Biochemist: The target is a DUF2520 domain-containing protein from Cytophagales, possibly just one domain of it, and the binder is a 64-residue minibinder.

Target: MTSDPAISLRVIVIGAGRVASQLAPALRHAGHQLAGIWSRTPATAAVLAATVPGTPALLTPDFATLPLADLYLLAVPDAAIPAVLAQARFPAGALVAHTSGTVPLSVFEALPHVVGGVFYPLQTFSAGRILDWRAVPLCIEGATPAAQDLLLALGHTLSGSVQVVGTPQRQAIHIAAVFACNFTNHLLGISHALLAQEQLPLALLAPLLHETVEKALANPPFTVQTGPAARHDAPTLARHQAALTDYPAWLAVYNALTSSIQKQLEAPAANNQGGIEL

Starting binder: MKYVIFRIPNPGDDDDGYYSATYYVFRETDQGVLWLLMRVYAENDDEEAREIIREYIKEDEENA

Backbone model:
Amino acid sequence: MTSDPAISLRVIVIGAGRVASQLAPALRHAGHQLAGIWSRTPATAAVLAATVPGTPALLTPDFATLPLADLYLLAVPDAAIPAVLAQARFPAGALVAHTSGTVPLSVFEALPHVVGGVFYPLQTFSAGRILDWRAVPLCIEGATPAAQDLLLALGHTLSGSVQVVGTPQRQAIHIAAVFACNFTNHLLGISHALLAQEQLPLALLAPLLHETVEKALANPPFTVQTGPAARHDAPTLARHQAALTDYPAWLAVYNALTSSIQKQLEAPAANNQGGIEL
Amino acid sequence: MKYVIFRIPNPGDDDDGYYSATYYVFRETDQGVLWLLMRVYAENDDEEAREIIREYIKEDEENA
Repeated sequence: MTSDPAISLRVIVIGAGRVASQLAPALRHAGHQLAGIWSRTPATAAVLAATVPGTPALLTPDFATLPLADLYLLAVPDAAIPAVLAQARFPAGALVAHTSGTVPLSVFEALPHVVGGVFYPLQTFSAGRILDWRAVPLCIEGATPAAQDLLLALGHTLSGSVQVVGTPQRQAIHIAAVFACNFTNHLLGISHALLAQEQLPLALLAPLLHETVEKALANPPFTVQTGPAARHDAPTLARHQAALTDYPAWLAVYNALTSSIQKQLEAPAANNQGGIEL
Repeated sequence: MKYVIFRIPNPGDDDDGYYSATYYVFRETDQGVLWLLMRVYAENDDEEAREIIREYIKEDEENA
């Protein structure tokens, strides 16, 4: 038996890209009403609306002419946020939130008649991937206590992990995610290419990759670093560097990481404190 | 009565191309709100899909 959510909101979704395509069905499934979907590309808004029961598409961004919604949610790329805010018209007092990890809450100061918010899902939105929203961390910020409480309540209808995160914290999370996810994917690409030269699959490394990640999540990662850099194994490092001479960009990455690992291990007091002193 | 039609090409590869496109037919309100009326899958002949749409719109207008 499914229960009703603690709240049910009328939401207008602005955008029809990867974030909107995952978020709009999730909101409807959680018991919220999608009062409409608008995008600067009308066809994409129409297609998305067609996939969500009882949901119209909107041809106009003049939302002040439509029945009042409880939330106007921007699920557009960061670069589009200022242009969308300049083009759209919101009712006075509207709660308008974006989903960006980096755009500050202060972007809404350009519209003094709205109440701003941030509703940031900490997740990579890939085409064709089914998300477990209960496991997606949601980072919330509101311009007023009432806006923040509404966004927290909304978040709890979707996820078991919802917390208030200010703009500086959210920007720090973004940098951390670039290292943990984006750079990791690049290193996997290099590994894949090196193995492919020898007709070996990346999957050969899967057990080692799983163990590396599991140990790094269960312990302070700097304390479980292994490999020839950590051991100061100069003969192995020289052999690897010689093997990479035909790939100067990858050799530069190899050398930068070797140096960073060795330098980090030479500073044990900071690492043992479990954080950065500010 | 206003109607808006979007033709969306099938993004699949050539080997899986049973449908060349999907047509989405909406009724538009005076306020620019689009309500889905139907989807029509165009296989090898878009004209058949367009004829289906014309007949549906004709019936929808007559019932309004």

Where do they meet?

Structural biologist: The binder's strands lie against a largely nonpolar patch of the target: a helical face bearing P42, A43, A46, V47 and A50, a loop from G54 to T60, and nearby T65 and L66. Every structure and outcome here is computed, not measured in an assay.

Biochemist: Does the G12D variant enhance predicted binding?

Structural biologist: No, predicted binding is essentially unaltered. This binder loop position makes no stable contact with the target as either glycine or aspartate. The starting design remains the parent, the best so far.

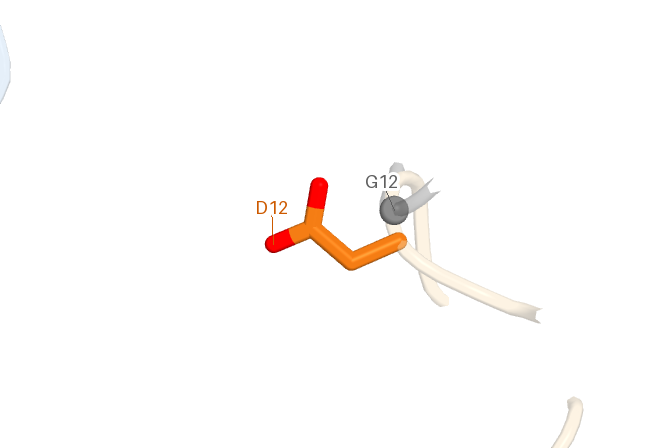
The G12D edit, with no target residue near enough to draw; close-ups show old side chains in gray, new ones in orange and target residues in blue. Here and below, any dashes link polar atoms that lie close in one sampled model; the description keeps to bonds found in a majority of the models.

Biochemist: Relative to the parent, is W35E modelled as tighter or looser?

Structural biologist: Much looser. W35, on the binder's third strand, rests against target P56, whereas glutamate finds no lasting contact. An aromatic ring pairs well with proline, and a charged carboxylate is probably a poor substitute.

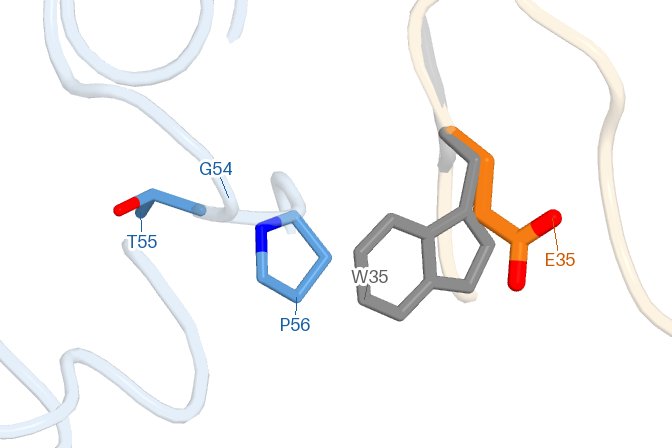
W35E beside target G54, T55 and P56.

Biochemist: Would Y24P+Q31F hurt the binder's predicted grip?

Structural biologist: Yes, it would weaken it greatly. On the second strand, Y24 covers target V47 and A50, and proline loses both. In a binder loop, Q31 hydrogen-bonds to the target's T65 backbone and touches L66, while phenylalanine, unable to make that bond, only grazes T60. Either loss could be responsible.

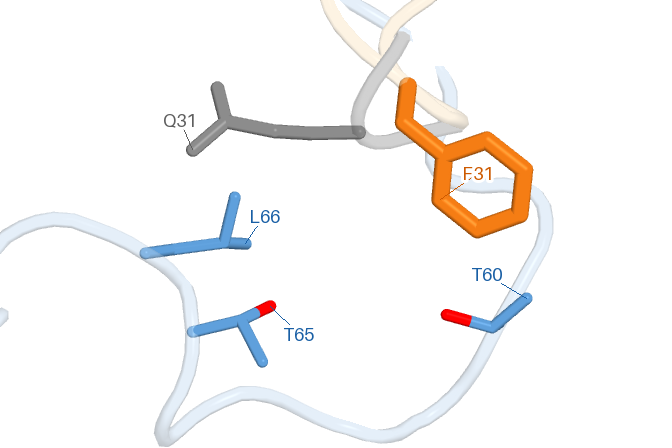
Q31F with target T60, T65 and L66.

Biochemist: Does F6G+E28A improve modelled binding?

Structural biologist: No, it sharply reduces it, and no reliable bound arrangement emerges. In the parent, first-strand F6 lies across target P42, A43 and A46, and second-strand E28 touches L59. Removing the ring plausibly uncovers that nonpolar surface, but the edits aren't separated.

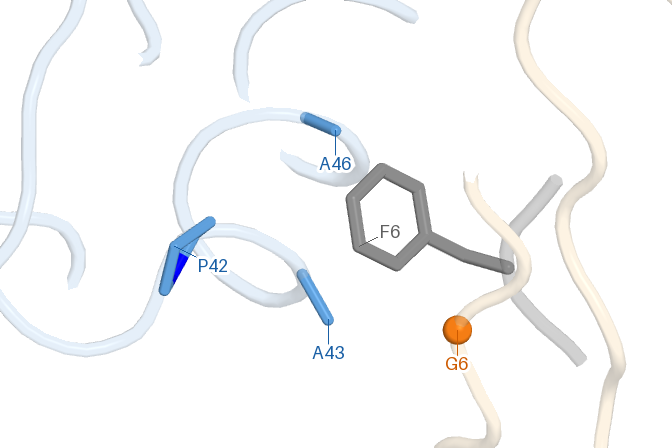
F6G with target P42, A43 and A46.

Biochemist: Is Y18R+R39Q expected to bind more tightly or loosely than the parent?

Structural biologist: More tightly, and it becomes the parent. Binder loop position 18 has no persistent target contact before or after, and third-strand position 39 just brushes target A50 either way. The contacts don't explain the gain, and neither edit can be credited alone.

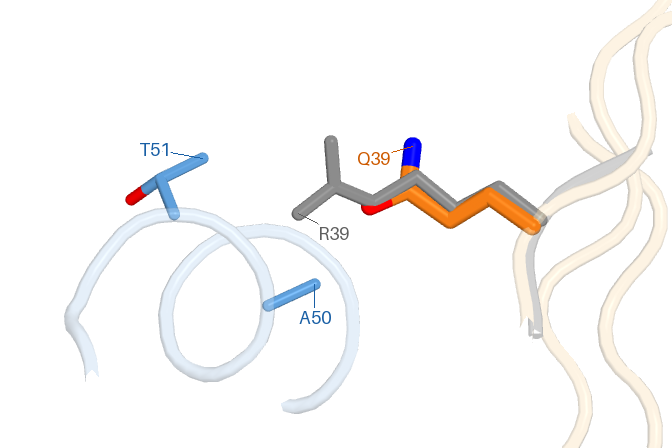
R39Q near target A50 and T51.

Biochemist: Would F26W+V33A loosen the computed grip?

Structural biologist: Yes, severely, leaving the binder's placement uncertain. The parent's F26, on the second strand, sits against target A46, and its V33, on the third, meets P56 and L58. Tryptophan may crowd one spot while alanine underfills the other.

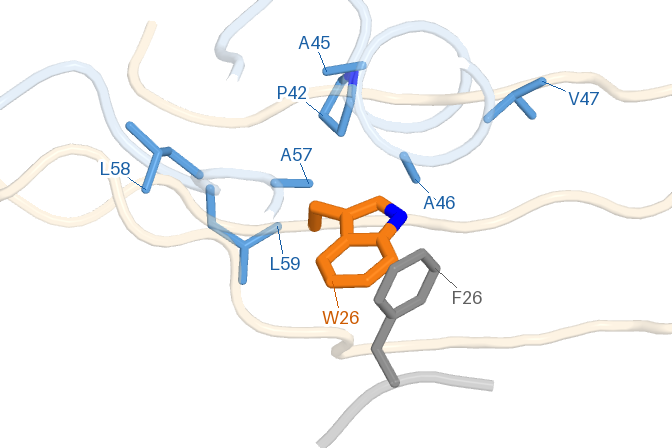
F26W laid onto the parent's pose, with target P42, A45, A46, V47, A57, L58 and L59.

Biochemist: Does F6W+L34F strengthen predicted binding?

Structural biologist: No, predicted binding falls steeply, with no trustworthy docking. Binder L34 normally pairs its backbone with target A57 and nestles against A57 and L59, while F6 covers the helix. Both replacements stay hydrophobic but add bulk, so one or both may not fit.

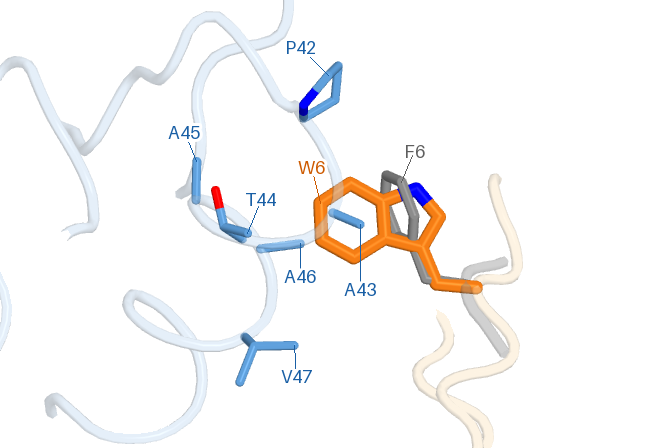
F6W laid onto the parent's pose, with target P42 through V47.

Biochemist: Against the parent, is F6Y+G32F tighter or looser in the model?

Structural biologist: Neither; predicted affinity is about the same, so the parent stays. Binder Y6 keeps target A43 and A46 but loses P42. On the third strand, F32 preserves glycine's backbone hydrogen bond to target L59 and adds packing against L59 and T60, while binder E28 loses its L59 contact. Gains and losses may cancel.

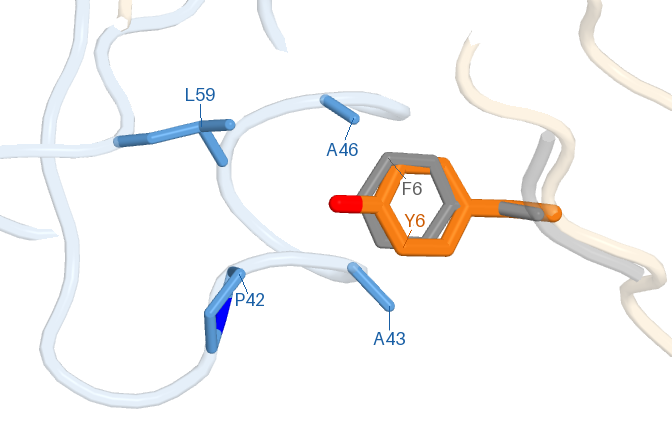
F6Y with target P42, A43, A46 and L59.

Biochemist: Would F26H hurt the expected grip?

Structural biologist: Yes, it would weaken it. The binder's phenylalanine sits firmly on target A46, but histidine hardly reaches it. A smaller, more polar ring probably covers alanine's methyl group less well.

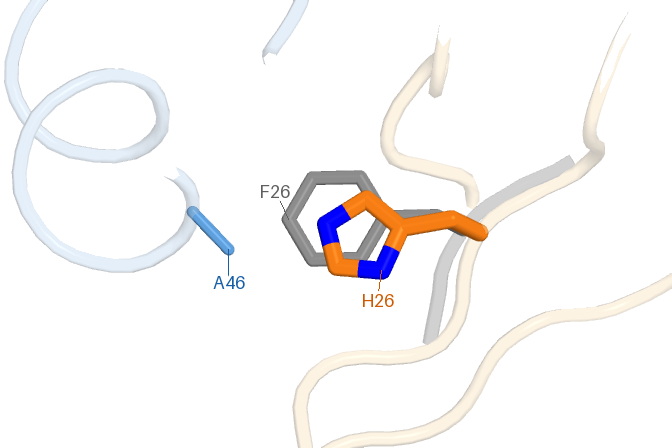
F26H beside target A46.

Biochemist: Does F6S+F26I enhance computed binding?

Structural biologist: No, it greatly reduces it, and the model finds no dependable complex. Both binder rings that meet target A46 are gone, including the one spanning P42 and A43. Small, polar serine and branched isoleucine probably can't rebuild that broad surface, though their shares of the loss are unknown.

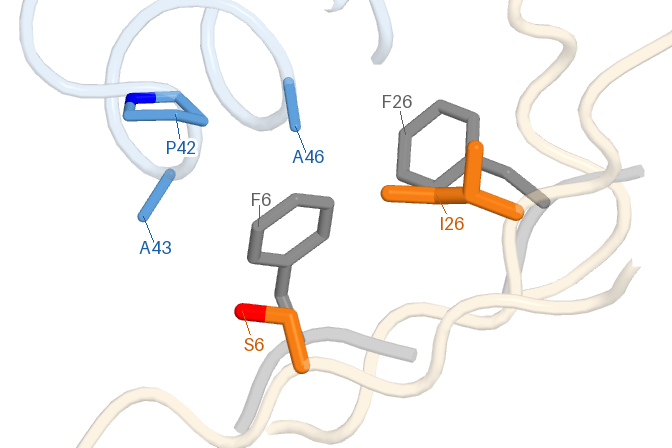
F6S+F26I laid onto the parent's pose, with target P42, A43 and A46.

Biochemist: Is Y24M predicted to be tighter or looser than the parent?

Structural biologist: Far looser. Methionine still reaches target V47 but loses A50, and the binder shifts position. This suggests that tyrosine's flat ring bridges the two in a way a flexible chain cannot.

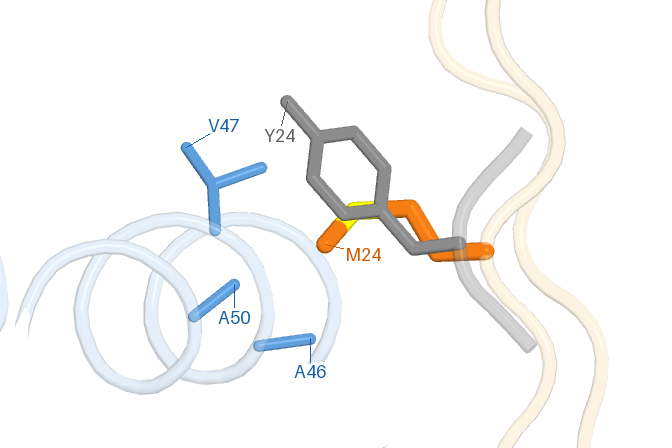
Y24M with target A46, V47 and A50.

Biochemist: Would G32M hurt the modelled grip?

Structural biologist: No, it would improve it, and this variant becomes the parent. Methionine keeps the backbone hydrogen bond to target L59 and packs against L59 and T60, where glycine offers no side chain. That likely outweighs binder E28 losing its L59 contact. Phenylalanine makes the same contacts without a net gain, but it comes with F6Y, so the comparison isn't clean.

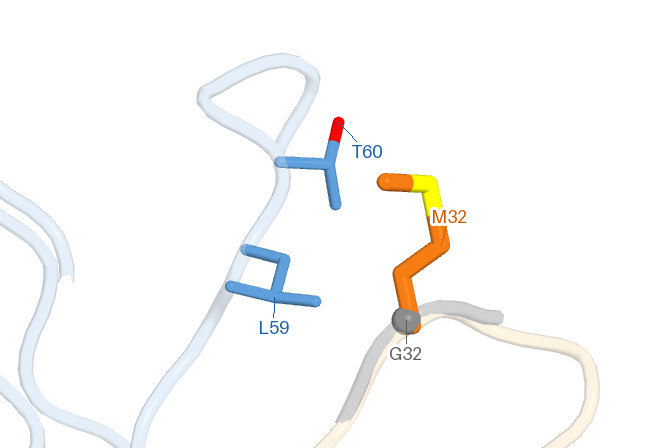
G32M with target L59 and T60.

Biochemist: Does L36P enhance predicted binding?

Structural biologist: No, it reduces it. Both leucine and proline touch target A50, so the contacts don't account for this. Proline lacks a backbone NH and restricts the chain's shape, which may disturb the binder's third strand.

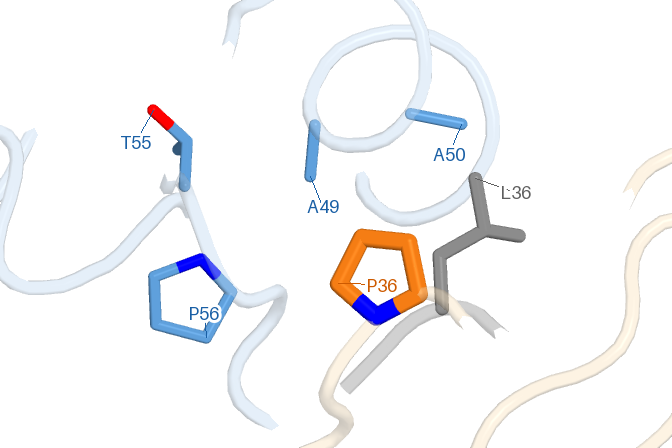
L36P with target A49, A50, T55 and P56.

Biochemist: Is Y23F+L36P computed to be tighter or looser than the parent?

Structural biologist: Much looser. Binder P36 still meets target A50, but the binder moves and its Q31 loses the hydrogen bond to target T65. Second-strand position 23 has no regular target contact with either ring. Since this fares worse than L36P alone, losing the tyrosine hydroxyl may do indirect harm, at least alongside the proline.

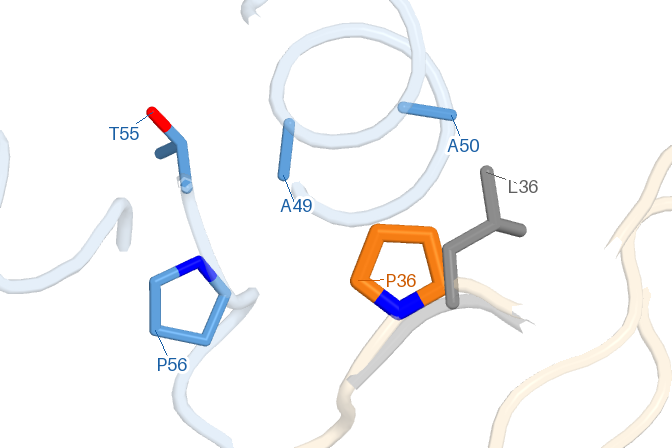
L36P in the Y23F+L36P variant, with target A49, A50, T55 and P56.

Biochemist: Would L36P+I52V hurt the predicted grip?

Structural biologist: Yes, it would weaken it, much as L36P does alone. The contact with target A50 persists, and position 52, in the binder's helix, makes no sustained target contact as isoleucine or valine. The proline is the likelier cause.

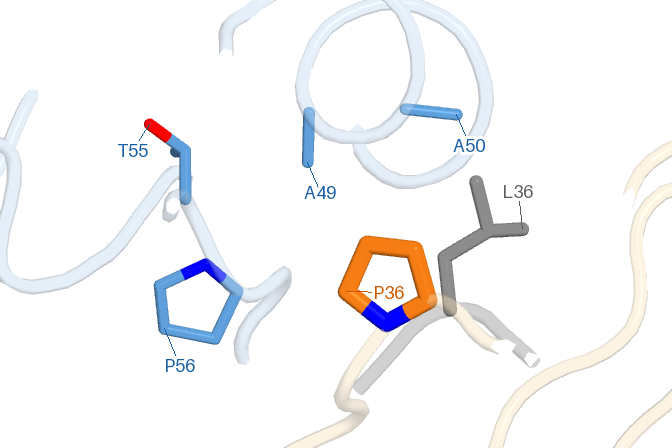
L36P in the L36P+I52V variant, with target A49, A50, T55 and P56.

Biochemist: Which design comes out best overall?

Structural biologist: The one carrying Y18R+R39Q+G32M. It is predicted to bind better than the start, with a confidently modelled interface.

Final binder: MKYVIFRIPNPGDDDDGRYSATYYVFRETDQMVLWLLMQVYAENDDEEAREIIREYIKEDEENA

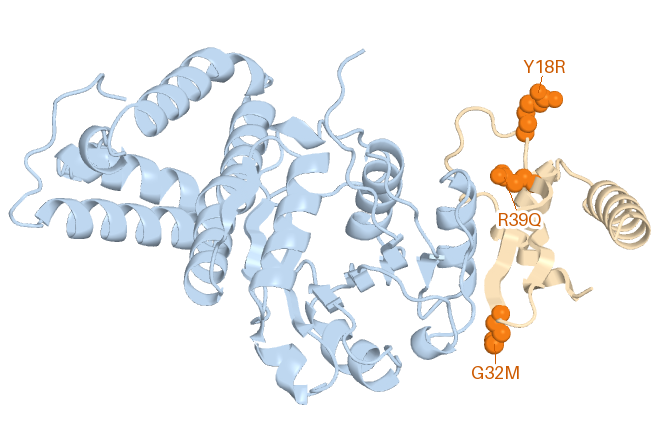
The final complex, with the target pale blue, the binder pale orange and side chains that differ from the start as orange spheres.

Biochemist: So what does this target want from a binder?

Structural biologist: The predictions favor aromatic cover for the target's helix: binder F6 over P42, A43 and A46, F26 on A46, and Y24 across V47 and A50. Binder I8 and L36 add aliphatic contacts with V47 and A50, respectively.

Along the target's loop, they favor backbone pairing from binder positions 32 and 34 to L59 and A57. Nonpolar side chains surround those bonds: M32 on L59 and T60, V33 on P56 and L58, L34 on A57 and L59, and W35 on P56. Binder Q31 adds a hydrogen bond to the T65 backbone. R18 and Q39 are favored as a pair, for reasons that remain unclear.

The clearest things to avoid are methionine at binder position 24, histidine at 26, glutamate at 35 and proline at 36. Shrinking F6 or putting larger rings at 6, 26 or 34 also looks risky, though that evidence comes only from paired edits.